# Design review: a minibinder for a Burkholderia winged helix-turn-helix regulator

## The starting design and how it sits

The starting design is a 72-residue minibinder against a winged helix-turn-helix transcriptional regulator from the Burkholderia cepacia complex.

Target sequence: MKKQRLLPVSPHPIVRAERLIGDRWSLSILYDIFLGIRRFCLLQKDLGIASNILSNRLQQLVEGGLLQPAAPTCGATHAEYVLTRRGAALQPVIVALGRWAEENPPVQPE

Starting design: SPSREEAEEEEFLNIAANHFRMFIAIFGQDMTEAQKQELFDEVMAYFRANPVDISEIHGTIKQMYDEFLARQ

Computed backbone of the complex, before any changes:
Amino acid sequence: MKKQRLLPVSPHPIVRAERLIGDRWSLSILYDIFLGIRRFCLLQKDLGIASNILSNRLQQLVEGGLLQPAAPTCGATHAEYVLTRRGAALQPVIVALGRWAEENPPVQPE
Amino acid sequence: SPSREEAEEEEFLNIAANHFRMFIAIFGQDMTEAQKQELFDEVMAYFRANPVDISEIHGTIKQMYDEFLARQ
């Protein structure tokens, strides 16, 4: 069955971004990749994230064109992850979010 | 050709330098370029002499930053 009607080609740009990086983990993963934390085990340890969740999010970030797998170094069995040009273009956005968060501390302590 | 231990040290120092660059991008908006360079040199000298777990890097930089500003 084919859906044949006029739909917007893409949602509003902020919604497209939200679909890629609007979950709990993607910004933190990208932040770590910007820091050069590229190996699966280091990401898992640094983020405190379950391995199945990390694997799923990394796959989604690759499918979204923000990361690409790279060959592991020094005989590691897991792929490393590096930024694409598209992913690297998010660095100023992540910096802006960090600046906003620093200037607007949490309303309620947890 | 670097040994495995030298490669791991270089990776750690690269991660520390990237932490500092991200830290300054977020927190260092009021610093001059001379201040940023001076603090960078202090931070990198510290981590070269005092390797830590990656999880400790941010907090160490934050402490060094706060102390640096207090001396200005």
């Amino acid at each position: 069955m084919k859906k044949q009607r006029l739909l917007p080609v893409s949602p509003h740009p902020i919604v497209r971004a939200e679909r890629l990086i609007g979950d709990r983990w993607s910004l933190s993963i990208l932040y770590d990749i910007f820091l050069g934390i590229r190996r699966f085990c280091l990401l898992q340890k640094d983020l405190g994230i379950a391995s199945n969740i990390l694997s799923n999010r990394l796959q989604q970030l690759v499918e979204g064109g923000l990361l690409q797998p790279a060959a592991p170094t020094c005989g590691a069995t897991h792929a490393e992850y590096v930024l694409t040009r598209r992913g690297a273009a998010l660095q100023p956005v992540i910096v802006a979010l960090g600046r906003w968060a620093e200037e607007n501390p949490p309303v309620q302590p947890e | 050709s670097p040994s495995r231990e030298e490669a791991e040290e270089e990776e750690f120092l690269n991660i520390a330098a990237n932490h500092f660059r991200m830290f300054i991008a977020i927190f260092g908006q009021d610093m001059t370029e001379a201040q940023k360079q001076e603090l960078f040199d202090e931070v990198m000298a510290y981590f070269r002499a005092n390797p830590v777990d990656i999880s400790e890097i941010h907090g160490t930089i934050k402490q060094m930053y706060d102390e640096f500003l207090a001396r200005q």

All structures and binding effects described here are computed, not measured.

The binder lays its first helix across the target. Toward one end, its Glu11 forms a salt bridge with target Arg39, and its Ile15 rests on the target loop at Gly36 and Ile37. Binder Asn18, His19 and Met22 gather around target Leu35, with Met22 also reaching Tyr31, Gln91 and Val95. Farther along, binder Ala25, Ile26, Phe27 and the loop residue Gln29 meet the target helix carrying Val95, Gly98, Arg99 and Glu102. From another loop, binder Asp53 pairs with target Lys45.

## Target Leu35 and the stretch that follows it

With threonine in place of binder Asn18, the design's predicted grip on the target is far looser than before. Asparagine lies against target Leu35 and hydrogen bonds to its backbone, whereas threonine keeps only the packing. Its shorter side chain probably cannot carry a polar group far enough to make that bond.

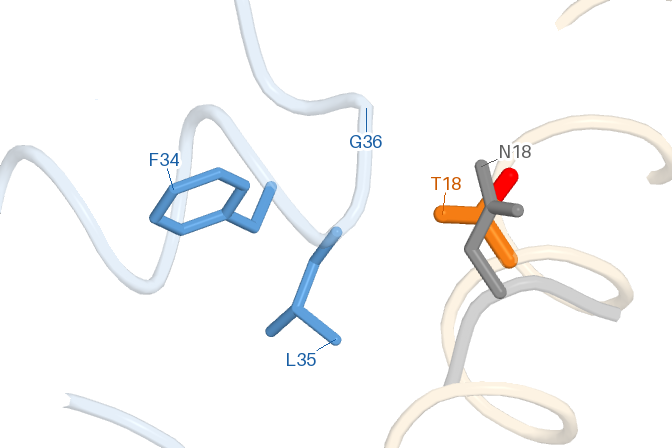
Threonine (orange) in place of binder Asn18 (gray), with target Phe34, Leu35 and Gly36 in blue. The close-ups each come from a single predicted structure, whose polar contacts are dashed; the text goes by what most predictions agree on, which may be fewer bonds.

If tryptophan is put in place of Ile54, in the binder's third helix, the target is expected to find it a looser partner. Isoleucine only grazes target Ile37, Leu42 and Asp46, while tryptophan settles against Ile37 and Leu42. The added packing does not explain the loss, though fitting so large a ring may have a cost of its own.

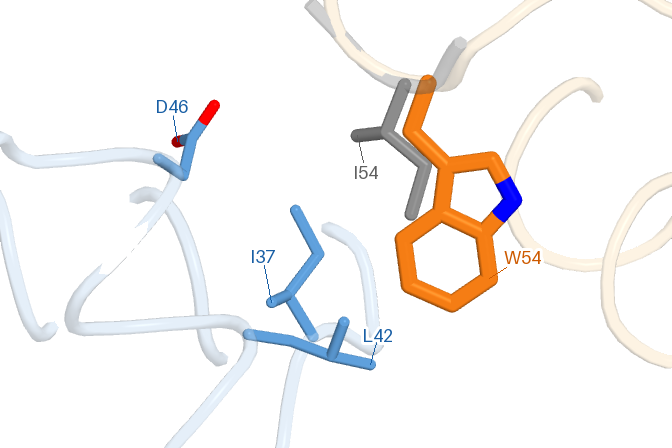
Tryptophan in place of binder Ile54, with target Ile37, Leu42 and Asp46.

For valine in place of binder Ile15, the computed binding verdict is unfavorable. Isoleucine sits snugly on target Gly36 and Ile37, but valine, one carbon smaller, only brushes these and Leu35. Glycine has no side chain to meet the binder halfway, so the extra reach probably matters.

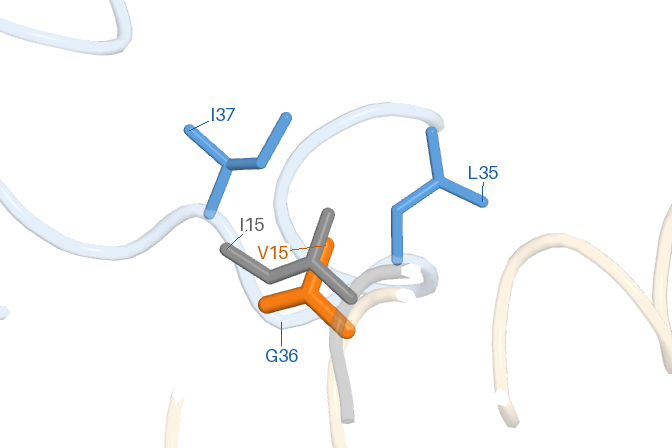
Valine in place of binder Ile15, with target Leu35, Gly36 and Ile37.

## Along the binder's first helix

Set against the running best, still the starting design, the variant with asparagine in place of binder Phe27 is predicted to bind more tightly. The phenyl ring leans on target Glu102, which asparagine hardly reaches. A small polar residue may suit this spot because it leaves the charged carboxylate freer to interact with water. Asn27 is carried forward.

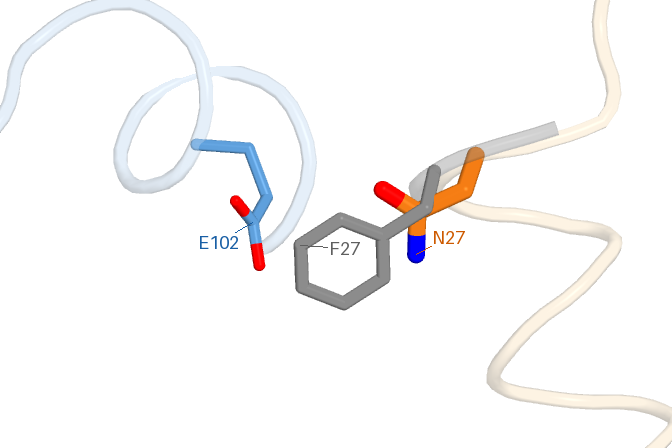
Asparagine in place of binder Phe27, with target Glu102.

Threonine in place of binder His19 gives a tighter modelled grip than before. Histidine lies against target Leu35, and threonine makes only glancing contact with it, so the contacts alone do not account for the gain. One possibility is that a bulky polar ring is a poor neighbor for this leucine. Thr19 joins Asn27 in the running best.

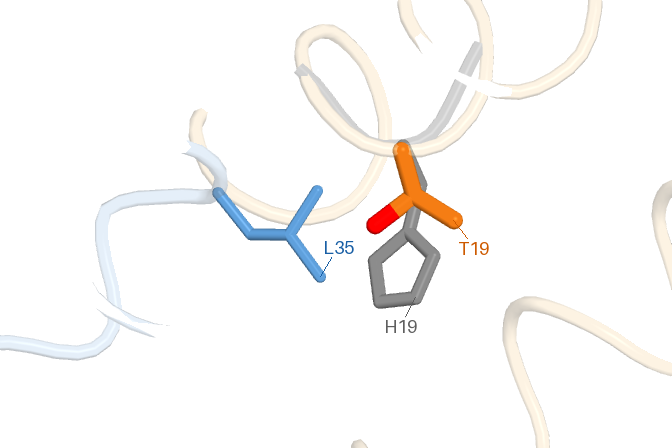
Threonine in place of binder His19, with target Leu35.

With serine in place of Ala7, the binder is predicted to be an essentially unchanged partner for the target. Both small residues rest against target Cys74, and the added hydroxyl appears to contribute little. The running best keeps alanine.

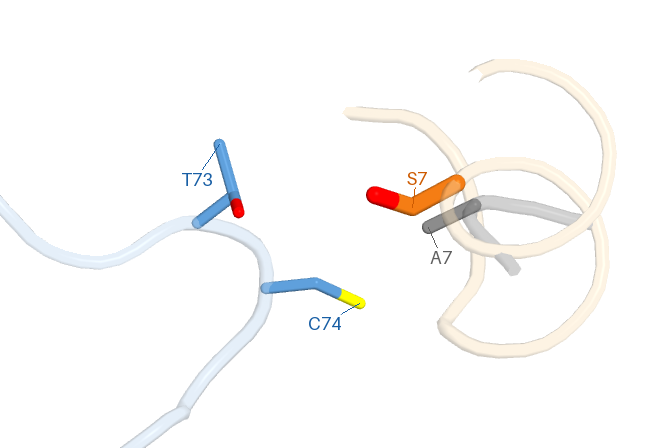
Serine in place of binder Ala7, with target Thr73 and Cys74.

Looking at valine in place of binder Ala25, the predicted effect on binding is strongly unfavorable. Alanine fits against target Val95 while its backbone accepts a hydrogen bond from target Arg99. Valine still meets Val95, but the hydrogen bond is gone. Because valine branches right beside the backbone, it may disturb the close approach that this bond needs.

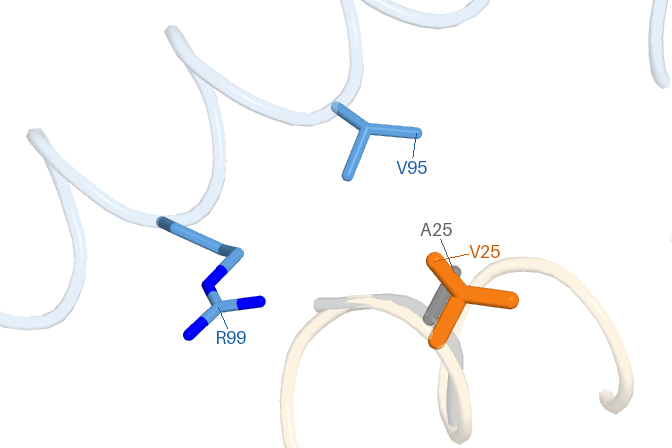
Valine in place of binder Ala25, with target Val95 and Arg99.

## Around target Arg39 and Lys45

Compared with the running best, the design with tryptophan in place of binder Glu11 is computed to bind more weakly. It trades the salt bridge to target Arg39 for nonpolar contact with target Leu42. Elsewhere, binder Met22 gains packing against target Gln91, and binder Ile15 loses its hold on target Ile37. The new contacts apparently fail to repay what is lost.

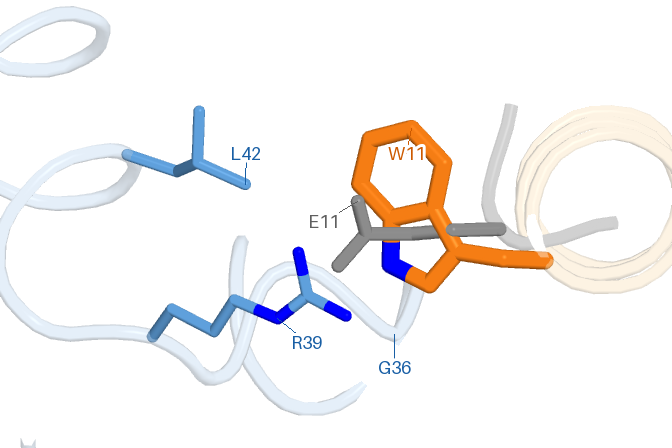
Tryptophan in place of binder Glu11, with target Gly36, Arg39 and Leu42.

Histidine in place of binder Asp53 leaves the predicted grip about as tight as before. Aspartate forms a salt bridge with target Lys45, while histidine finds no lasting partner on the target. This suggests that the pair contributes little on balance, as is common for charges that water can solvate. Aspartate stays.

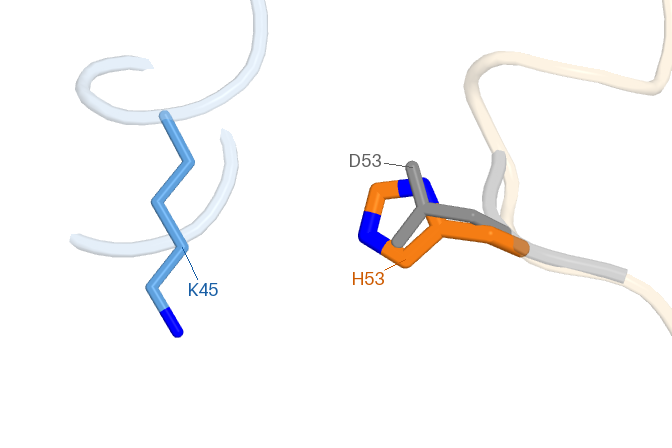
Histidine in place of binder Asp53, with target Lys45.

If the binder carries alanine in place of Glu11, the target is expected to hold it more loosely. The salt bridge to target Arg39 disappears, and alanine makes no consistent contact of its own. A large and a small uncharged replacement both fall short here, which points to the lost charge pair as the shared cause.

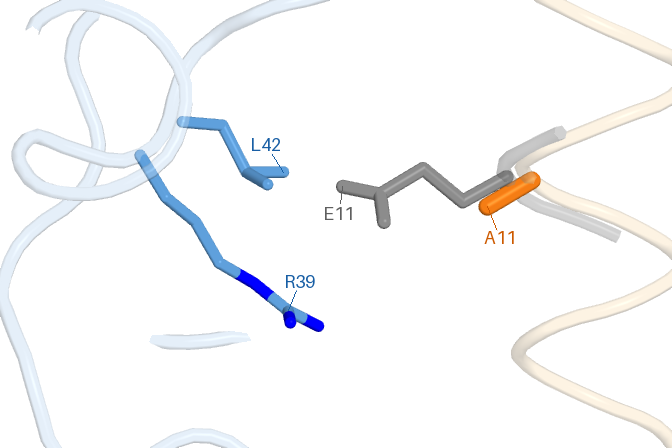
Alanine in place of binder Glu11, with target Arg39 and Leu42.

For tyrosine in place of binder Asn14, the modelled binding verdict is neutral. Asparagine skims target Leu35 and Gly36, and tyrosine lies more fully on Gly36. Covering more of the loop from this position seems to bring no net benefit, and the replacement is not kept.

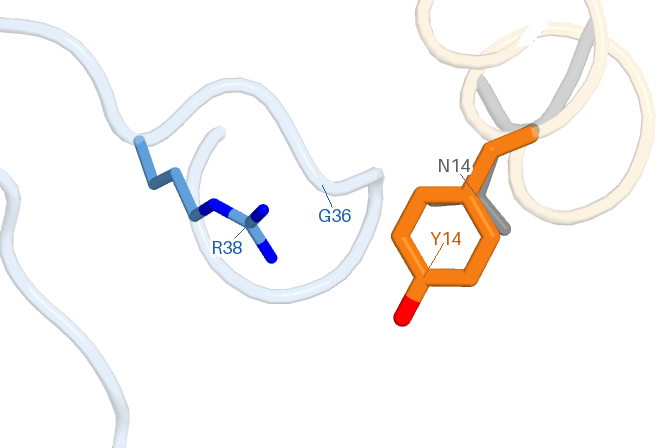
Tyrosine in place of binder Asn14, with target Gly36 and Arg38.

## The surface around target Val95

Against the running best, the variant with tyrosine in place of binder Ala25 is predicted to bind more weakly. Both the packing with target Val95 and the backbone hydrogen bond with target Arg99 survive, so the contacts leave the decline unexplained. Taken with the valine result, it suggests that bulk is unwelcome here and costs more when the hydrogen bond also breaks.

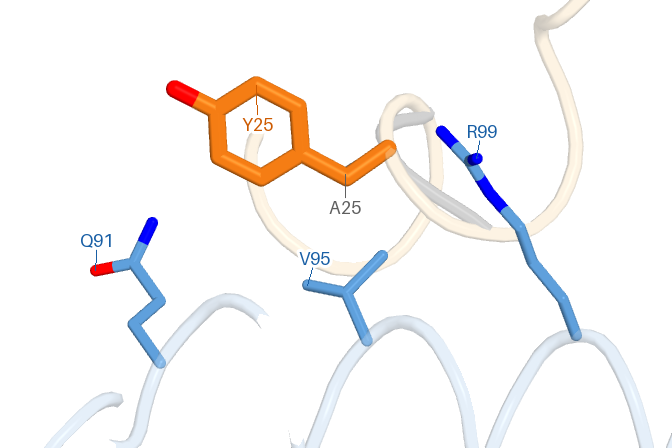
Tyrosine in place of binder Ala25, with target Gln91, Val95 and Arg99.

With phenylalanine in place of binder Met22, the computed grip is tighter than before. In the running best, methionine's firm contacts are with target Tyr31 and Leu35. Phenylalanine keeps these and adds Phe34, Gln91, Ile94 and Val95, bridging two target helices. The broad, rigid ring probably fills this largely nonpolar site better than a slender, flexible chain does. Phe22 is carried forward with Thr19 and Asn27.

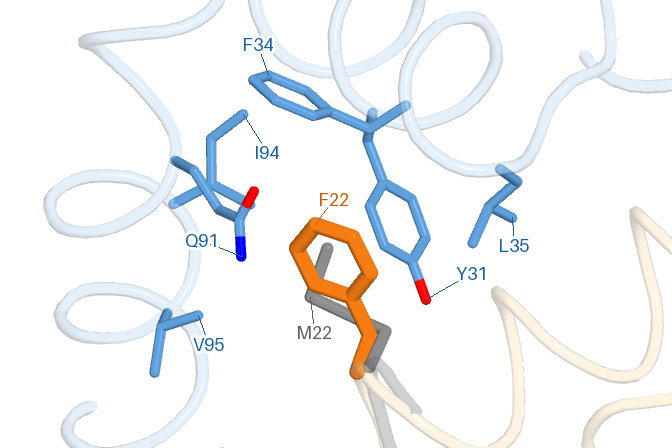
Phenylalanine in place of binder Met22, with target Tyr31, Phe34, Leu35, Gln91, Ile94 and Val95.

## The binder's loops

Given phenylalanine in place of Asp53, the binder is expected to be a looser partner. The salt bridge to target Lys45 is lost, and the ring finds nowhere on the target to settle. Histidine gives up the same bridge with little effect, so that loss alone is an unlikely explanation. A strongly hydrophobic side chain may simply sit poorly in this loop.

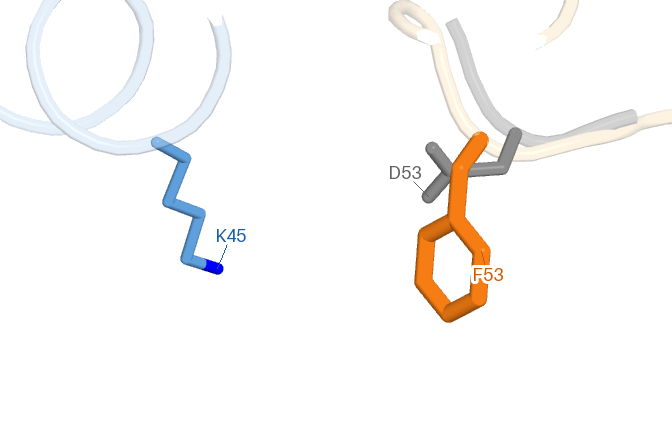
Phenylalanine in place of binder Asp53, with target Lys45.

Looking at glycine in place of binder Gln29, the predicted effect on binding is neutral. Glutamine rests along target Arg99, and glycine gives up that contact without forming another. The contact therefore seems dispensable, although the running best retains glutamine.

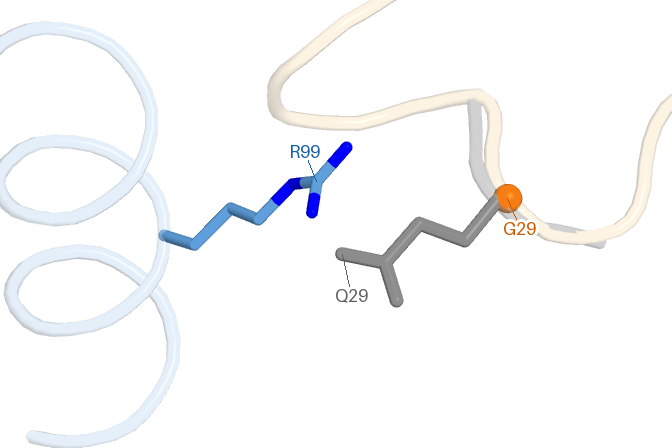
Glycine in place of binder Gln29, with target Arg99.

## Between target Tyr31 and Gln91

Beside the running best, the design with tyrosine in place of binder Phe22 is modelled as the weaker binder. Tyrosine keeps contact with target Tyr31, Phe34, Leu35, Gln91 and Val95 and adds a hydrogen bond to Gln91, but it loses Ile94. Binder Ile54 also comes to rest on target Ile37. The hydroxyl may shift the ring, or cost more to strip of water than its new bond returns. Phenylalanine stays.

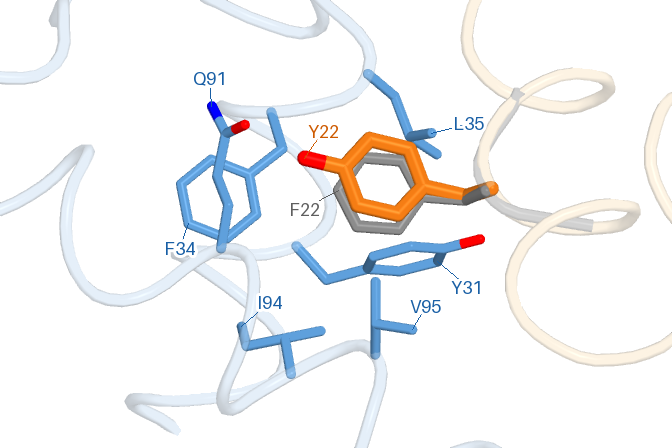
Tyrosine in place of binder Phe22, with target Tyr31, Phe34, Leu35, Gln91, Ile94 and Val95.

## The whole interface

The best design overall has threonine in place of His19, phenylalanine in place of Met22 and asparagine in place of Phe27. It is predicted to bind far better than the starting design, and its interface is modelled with confidence.

Final design: SPSREEAEEEEFLNIAANTFRFFIAINGQDMTEAQKQELFDEVMAYFRANPVDISEIHGTIKQMYDEFLARQ

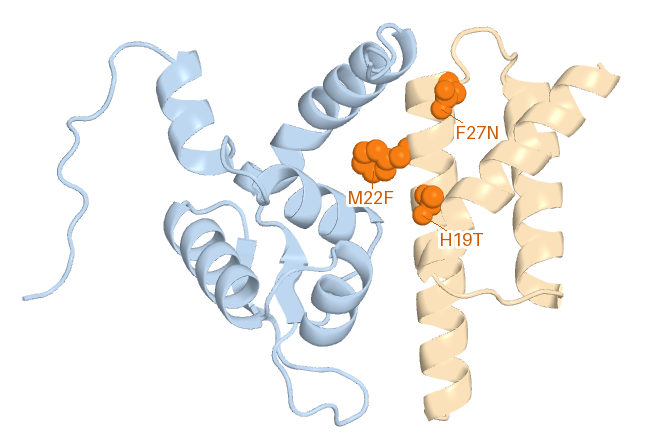
The final complex, with the target in pale blue, the binder in pale orange and the changed side chains, Thr19, Phe22 and Asn27, as orange spheres.

## What this target wants from a binder

The predictions favor a helix that spans the surface around target Leu35 and Val95, with phenylalanine at binder position 22 in preference to methionine or tyrosine. On one side of that ring, they favor binder Asn18 for its hydrogen bond to the target Leu35 backbone, Ile15 for its reach to the target loop, and a negative charge at position 11 opposite target Arg39. On the other side, they favor a small Ala25, whose backbone bonds to target Arg99. Binder Ile26 covers target Val95, Gly98, Arg99 and Glu102, though no replacement tests it.

At binder positions 19 and 27, smaller polar side chains are predicted to serve better than the original rings. Positions 7, 14 and 29 each tolerate the one replacement tried, and position 53 accepts histidine.

Above all, the predictions argue against threonine at binder position 18 and valine at 25, each of which removes a hydrogen bond involving a backbone. They also disfavor shortening Ile15, removing the charge of Glu11, and placing large aromatic side chains at 25, 53 or 54. Among the positions tried, added bulk improves predicted binding only at 22, where the target offers a broad nonpolar site to receive it.